A phenylalanine sits in a helix near the C-terminal end of the target, an ArsR family transcriptional regulator from Burkholderiaceae, with an aspartate and a glutamate just before it. A nanobody was mutated against this protein, and each mutant was compared with the current lead, the best design up to that point. All structures and binding changes were predicted by computation, and none was checked by experiment.

Target sequence: MNLALAILKTLEENKSPHLSEFDIEGALKNAFDLSNRSVGYHLNLLADANLVRSMGTDWRLTWDGHEFLKSATPNAFEDT

Starting nanobody: QVQLVETGGGLVQPGGSLRLSCTASGFNIERKLMTWYRQAPGKQRELVAVILSGAGLINYTDSVRGRFTISRDNTKNMVYLQMNSLKPEDTAVYYCNVFRSSSWGQGTQVTVSS

Predicted structure:
């Protein structure tokens, strides 16, 4: 699974409407080899595409982020 | 203001290839989630491929995975869809768009027929 997709899914699946970068790293550390900045780097790129939004120290999916996950259906995104 | 123009469609035999182009104007595609959709007669428009280059987001619907390749050229402000091993079920009008945009171009017709 692509790291950017995994970040979006982590934000979607959490009952809290927002998570910090640290929370997202904690959720993904067992599935990915994370550097200190790889999650933060991806969050900023996802924000540029309007899929996530920064809320101070926390991050949430935008409406577009939710809709992207609905349309980006069954097979995981590939790293290429 | 914002304009996307799809080109490169045509008639091709099964197993053939086509390369679609999408020329964007009025905005910079570099930081946008760019998409290809297709619509076959009598069906709803469906997502085919997406690209957000910096995040490493490239994905395809299952029916085209391994046969289609989405790419982009930021210097020309263009998005491409390389379609290989074409099948009759790939016949559709193909559209390029920014993800979640409701403003569609004319599209380009792809017809795969023996």
């Amino acid at each position: 699974m692509n790291l950017a997709l995994a970040i979006l899914k982590t934000l979607e699946e959490n009952k809290s409407p927002h998570l910090s970068e640290f929370d997202i790293e904690g959720a993904l550390k067992n599935a990915f080899d994370l550097s200190n900045r790889s999650v933060g780097y991806h969050l900023n790129l996802l924000a540029d595409a309007n899929l996530v939004r920064s809320m101070g120290t926390d991050w949430r999916l935008t409406w577009d982020g939710h809709e992207f996950l609905k349309s980006a259906t069954p097979n995981a995104f590939e790293d290429t | 203001q914002v304009q996307l123009v799809e080109t490169g469609g045509g008639l091709v035999q099964p197993g053939g290839s086509l390369r679609l182009s999408c020329t964007a104007s009025g905005f910079n595609i570099e930081r946008k989630l760019m998409t290809w959709y297709r619509q076959a007669p009598g069906k709803q428009r469906e997502l085919v491929a997406v690209i957000l280059s910096g995040a490493g987001l490239i994905n395809y619907t299952d029916s085209v995975r391994g046969r289609f390749t989405i790419s982009r050229d930021n210097t020309k402000n263009m998005v491409y869809l390389q379609m290989n091993s074409l099948k009759p079920e790939d016949t559709a009008v193909y559209y390029c768009n920014v993800f979640r945009s409701s403003s569609w171009g004319q599209g380009t017709q792809v017809t795969v027929s023996s």

Residues are numbered sequentially along each chain, not by an antibody scheme, and all mutations are in the nanobody. The starting design, which served as the initial lead, could not be placed on the target with confidence.

G54->P/L57->E in CDR2, together with R100->N in CDR3, was predicted to impair binding. The mutations stiffened the backbone and made the nanobody more negative, but with no reliable pose before or after, the loss could not be traced to a contact.

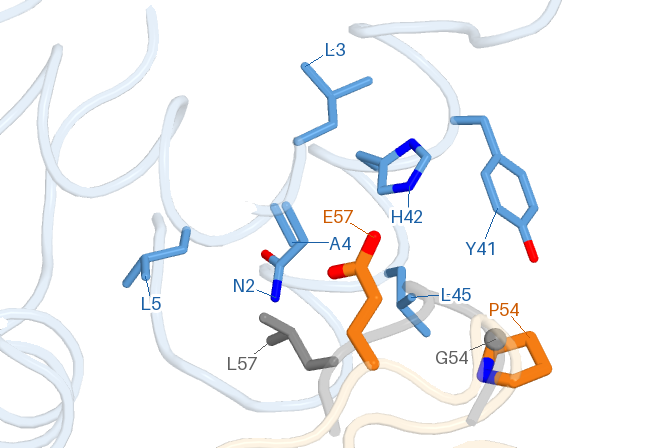
L57->E and G54->P near target N2, A4, H42 and L45, with old side chains in gray, new ones in orange and target residues in blue. Dashes in these pictures mark polar contacts in a single prediction; the text goes by what most predictions agree on, which may be fewer bonds.

G56->Y in CDR2 was predicted to be neutral. Adding a large aromatic side chain where there had been none left the binding mode unresolved.

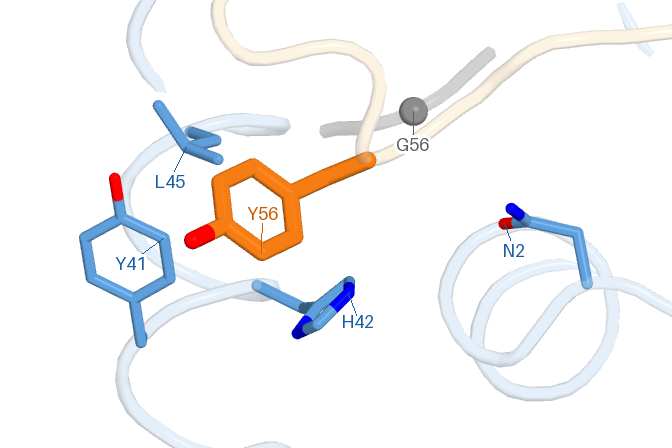
G56->Y with target N2, Y41, H42 and L45.

N59->D, also in CDR2, was expected to reduce affinity. It introduced a negative charge with little change in shape, and no dependable pose was available to explain the effect.

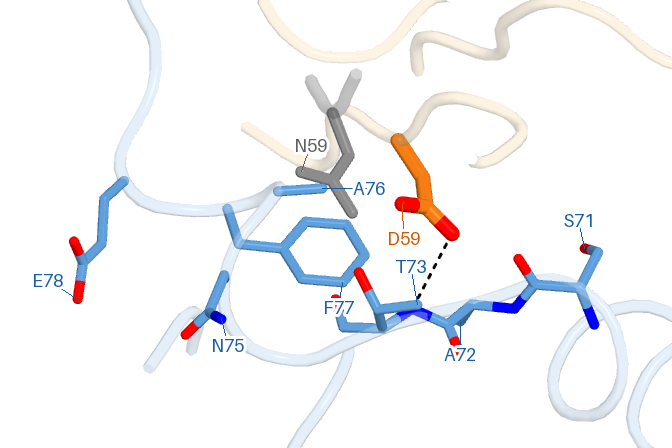
N59->D with target S71, A72, T73 and nearby residues.

S53->D put a carboxylate elsewhere in CDR2 and left predicted binding about the same. The nanobody's placement remained uncertain.

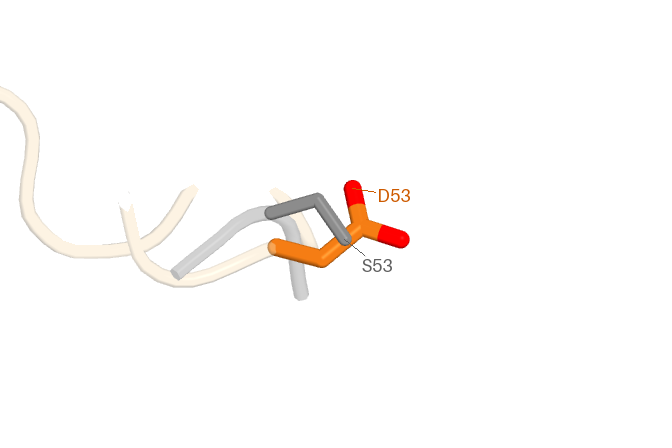
S53->D, with no target residue close enough to be drawn.

With L52->E, predicted binding was weaker. Exchanging a hydrophobic CDR2 side chain for an acid may have removed a useful packing surface, although neither model was reliable enough to show it.

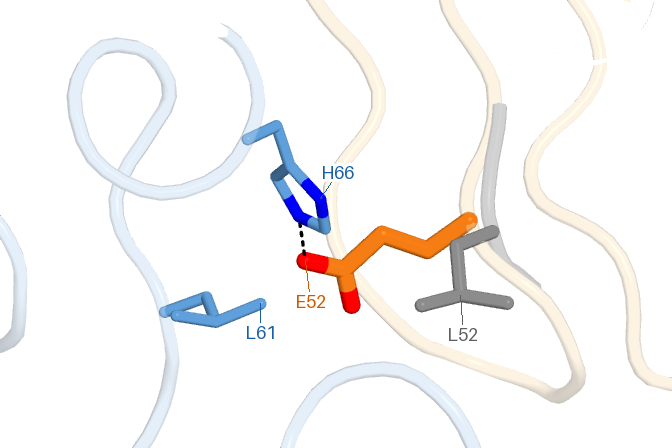
L52->E with target L61 and H66, the old binder laid onto the new pose.

L33->W in CDR1 was predicted to be deleterious. The position stayed hydrophobic but became much bulkier, and again no trustworthy complex emerged.

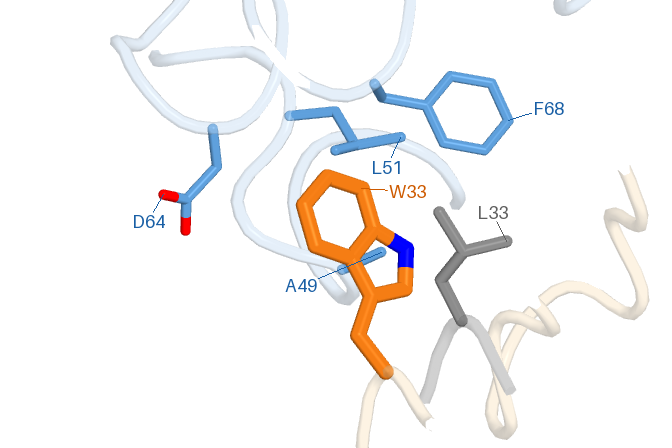
L33->W with target A49, L51, D64 and F68.

The CDR2 mutant L52->T/G56->A/I58->K was predicted to diminish binding. It traded two aliphatic side chains for more polar ones and also lacked a credible pose. The starting design remained the current lead.

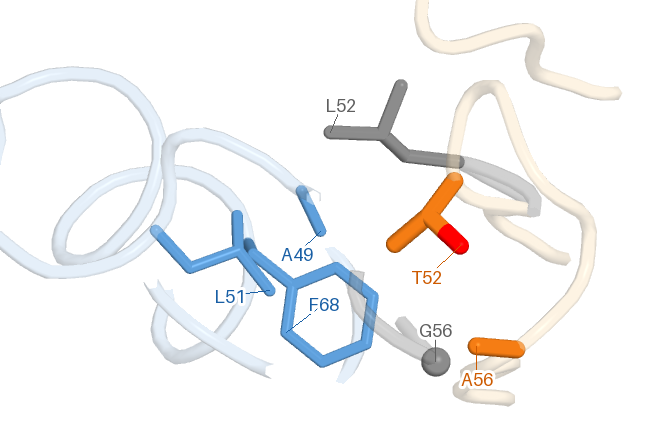
L52->T and G56->A with target A49, L51 and F68, the old binder laid onto the new pose.

G56->Y/L57->V/N59->F was predicted to improve binding greatly, and a defined interface appeared. Nanobody Y56 packed against target N2, A4, H42 and L45, and hydrogen-bonded to N2, H42 and the backbone of A4. Tyrosine suits such a mixed surface because its ring covers nonpolar atoms while its hydroxyl satisfies polar ones. Nanobody F59 rested on target A72, and V57 only grazed target N2. Since G56->Y alone had been neutral, the gain evidently required one or both of its companions. All three mutations were carried forward.

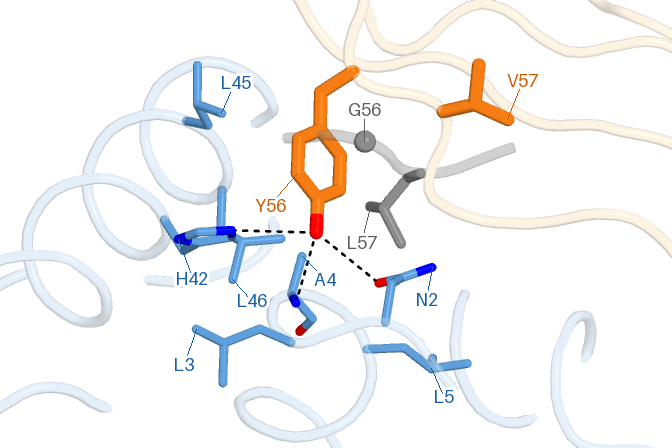
G56->Y and L57->V with target N2, A4, H42, L45 and their neighbors.

V50->A in CDR2 was expected to enhance affinity. Alanine packed against target F68, as valine had, and the contact changes lay elsewhere. Nanobody L33 moved from target A49 onto F68, nanobody S53 gained a hydrogen bond to target D48, and nanobody F99 reached target L51. The smaller side chain probably let the surfaces settle more closely around the F68 ring. This mutant became the current lead.

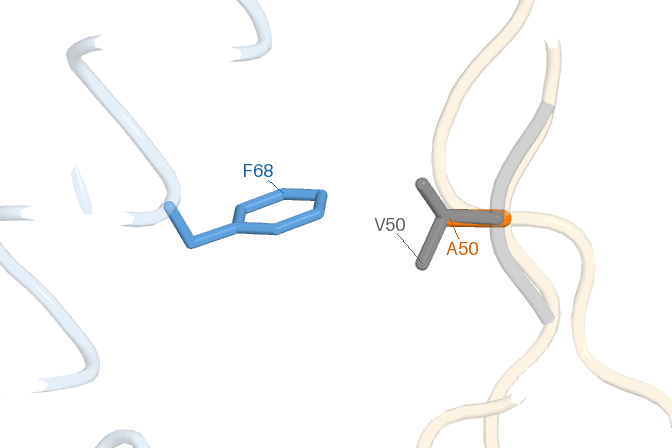
V50->A with target F68.

For R31->G/S53->R/F59->I, predicted binding was much weaker, and the pose was no longer reliable. In the current lead, R31 of CDR1 had packed on target D48, S53 had hydrogen-bonded to the same aspartate, and F59 had covered target A72. With all three altered at once, no single mutation could be blamed.

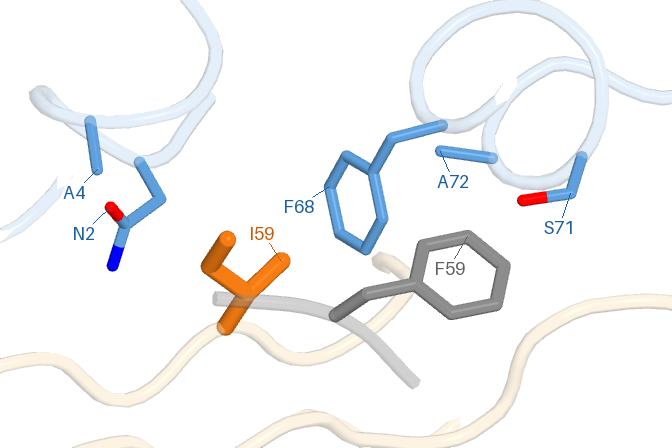
F59->I with target N2, A4, F68, S71 and A72.

S53->N/I58->K/F99->Y was predicted to impair binding severely. Nanobody K58 kept the backbone hydrogen bond to target N2 but lost the packing of isoleucine against target A4, L5 and F68, a nonpolar patch ill suited to a charge. The pose shifted, and nanobody Y56 lost its packing on target N2 and all contact with A4. New contacts did form: nanobody N53 hydrogen-bonded to target Y41 instead of D48, Y99 bonded to the backbone of target D64 and F68, and L52 and F59 gained packing. These apparently could not make up for the disruption at the target's N-terminus.

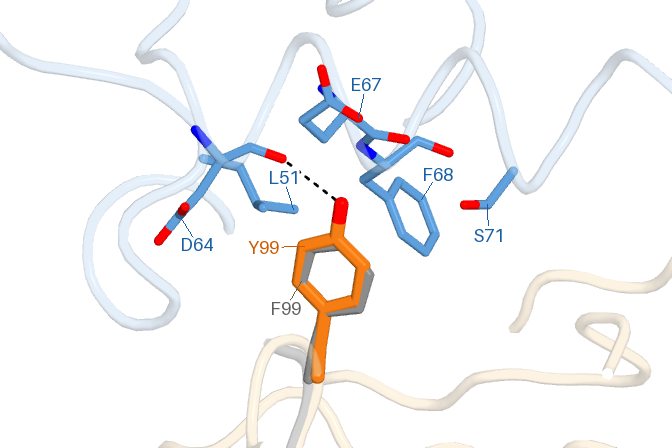
F99->Y with target L51, D64, E67, F68 and S71.

F99->K in CDR3 was predicted to diminish binding. Phenylalanine had packed against target L51, D64, E67 and F68, whereas lysine merely brushed D64, and the bond from nanobody S53 to target D48 disappeared. Despite the two nearby acids, this position seemed to need a broad packing surface more than a positive charge.

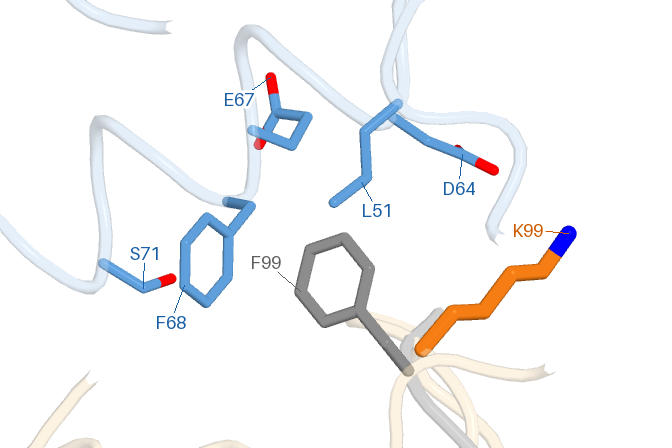
F99->K with target L51, D64, E67, F68 and S71.

A50->F/L52->M/Y56->K was expected to reduce affinity sharply and left no dependable pose. It put a large ring at the position facing target F68, where a smaller side chain had been favored, and removed the tyrosine that bonded to target N2, H42 and the backbone of L3 and A4. Either could have been costly. The methionine, which replaced a leucine in only light contact with the target, could not be judged separately.

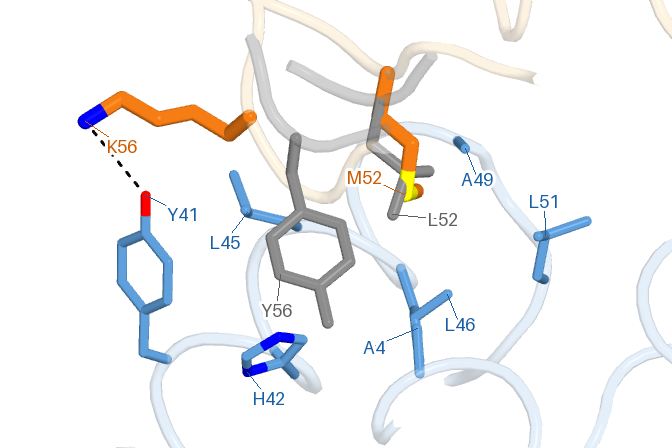
Y56->K and L52->M with target A4, H42, L45, L46 and nearby residues.

Y56->F, which removed only a hydroxyl group, was predicted to be strongly deleterious. The ring still packed on target H42 and L45, but the hydrogen bonds to N2, H42 and the backbone of L3 and A4 were gone, along with the packing on N2 and A4. The hydroxyl therefore appeared to fasten this part of CDR2 to the start of the target's first helix.

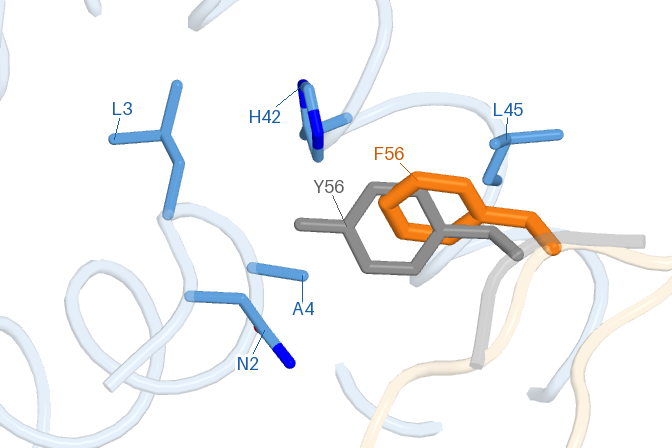
Y56->F with target N2, L3, A4, H42 and L45.

L33->V/V57->S/R100->N made predicted binding far weaker, and the complex could not be modelled with confidence. Nanobody L33 had packed on target L51 and F68, R100 had formed salt bridges with target D64 and E67, and V57 had made little contact. The shorter valine may have fallen short of the hydrophobic patch, but its effect was not isolated.

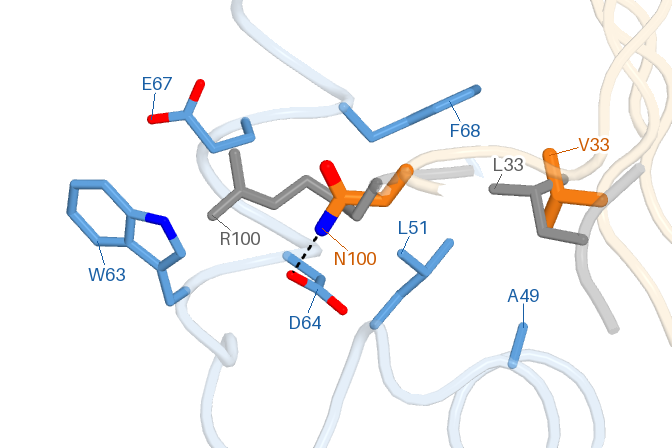
R100->N and L33->V with target L51, D64, E67, F68 and their neighbors.

R31->K/L33->D/I58->V was predicted to diminish binding greatly, also without a reliable pose. Lysine preserved the charge beside target D48, but aspartate put an acid where leucine had met target L51 and F68, and valine shortened the side chain lying on target A4, L5 and F68. Poorer coverage of the nonpolar surface was a plausible cause.

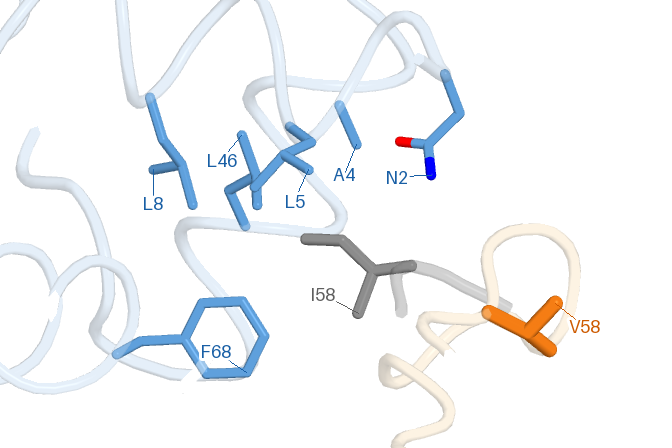
I58->V with target A4, L5, L8, F68 and nearby residues, the mutant laid onto the earlier design's pose.

S53->F/V57->P/R100->H was expected to reduce affinity. Nanobody F53 packed on target L45 in place of serine's hydrogen bond to D48, and P57, like valine, scarcely met target N2. Nanobody H100 packed against and hydrogen-bonded to target D64 but lacked arginine's salt bridges to D64 and E67. Which change mattered was unclear.

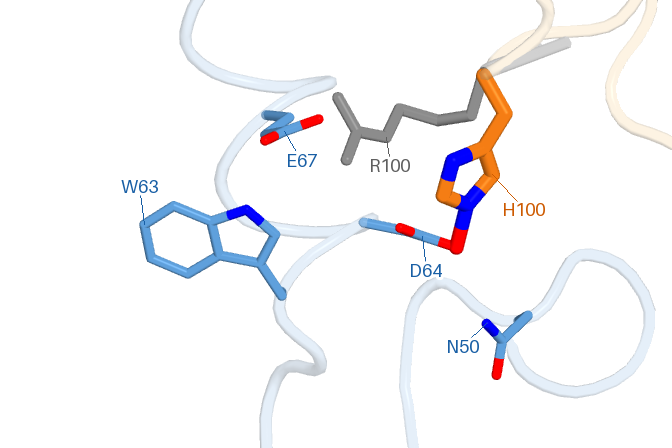
R100->H with target N50, W63, D64 and E67.

S53->D/I58->L/R100->G was predicted to boost binding. Nanobody L58 retained the backbone bond to target N2 and the packing on A4, L5 and F68, and also reached target L8. Elsewhere, nanobody R31 gained a backbone-to-backbone hydrogen bond with target A49, V57 bonded through its backbone to target N2, and F59 added packing on target F68. Meanwhile, nanobody D53 and G100 made only glancing contact, so the hydrogen bond to target D48 and the salt bridges to D64 and E67 proved dispensable in this combination. A better hydrophobic fit was a reasonable explanation, although leucine was never tested alone. All three mutations entered the current lead.

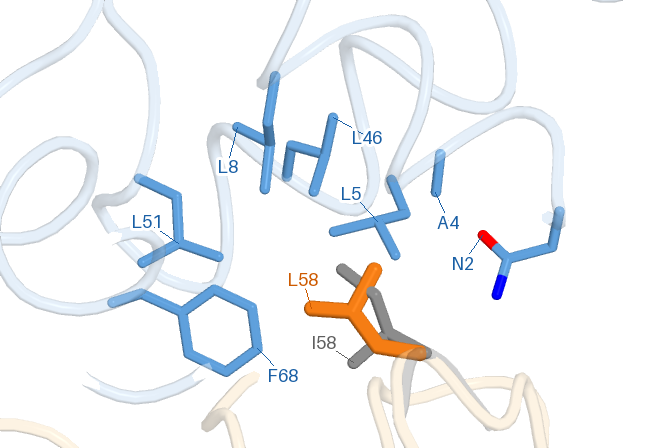
I58->L with target A4, L5, L8, F68 and nearby residues.

D53->P/Y56->G/F59->N was predicted to impair binding greatly. Nanobody G56 made no lasting contact, N59 only skimmed the surface around target F68 and A72 that phenylalanine had covered, and the backbone bond between nanobody R31 and target A49 was lost. New packing of P53 on target D48 and A49 did not compensate. The result agreed with the importance of the tyrosine seen in Y56->F.

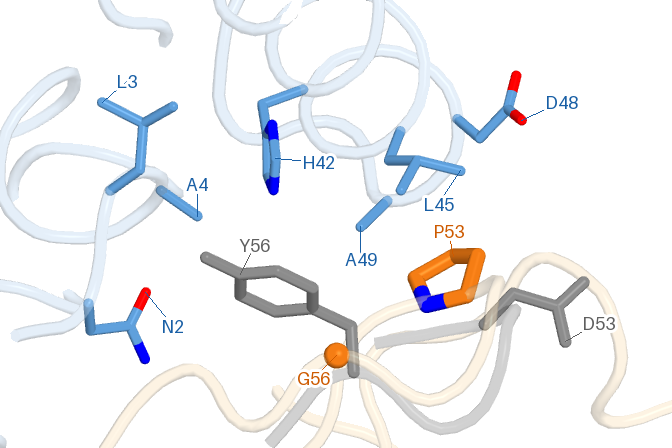
Y56->G and D53->P with target N2, A4, H42, L45, D48 and A49.

The best design overall was thus the S53->D/I58->L/R100->G mutant, which also carried V50->A, G56->Y, L57->V and N59->F. Its modelled interface was confident, and its predicted binding was far stronger than that of the starting nanobody.

Final nanobody: QVQLVETGGGLVQPGGSLRLSCTASGFNIERKLMTWYRQAPGKQRELVAAILDGAYVLFYTDSVRGRFTISRDNTKNMVYLQMNSLKPEDTAVYYCNVFGSSSWGQGTQVTVSS

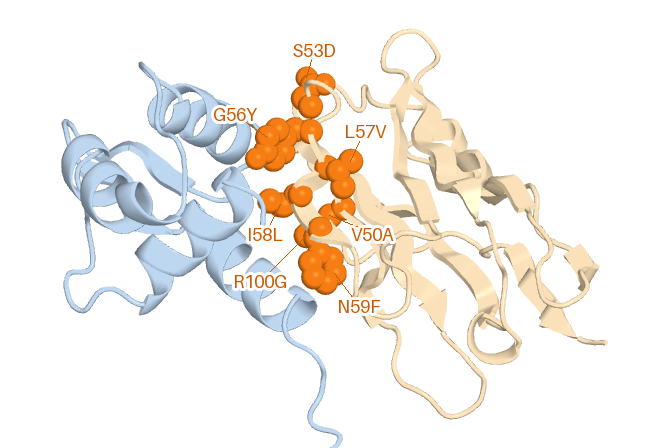
The final complex, with the target in pale blue, the binder in pale orange and the side chains that differ from the start as orange spheres.

For this target, the predictions favor a binder that surrounds F68 with nonpolar side chains. In the nanobody these were L33, framework L47, A50, L58, F59 and F99. Position 50 did better with alanine than valine, and position 99 with phenylalanine than lysine. Leucine at 58 extended the packing to target A4, L5 and L8, while L52 covered target L45 and L46. The clearest polar requirement was tyrosine at 56, with its ring on target H42 and L45 and its hydrogen bonds to H42 and the backbone of L3 and A4. Backbone bonds from nanobody positions 57 and 58 to target N2, and from 31 to target A49, completed the interface.

The predictions argue against removing the Y56 hydroxyl or putting lysine at 99. Less directly, since the evidence came from combined mutations, they disfavor bulk at 50 and charged or shortened side chains at 33 and 58. Side-chain bonds from positions 53 and 100 to the target's acids appeared optional, and are probably not worth pursuing at the expense of hydrophobic fit.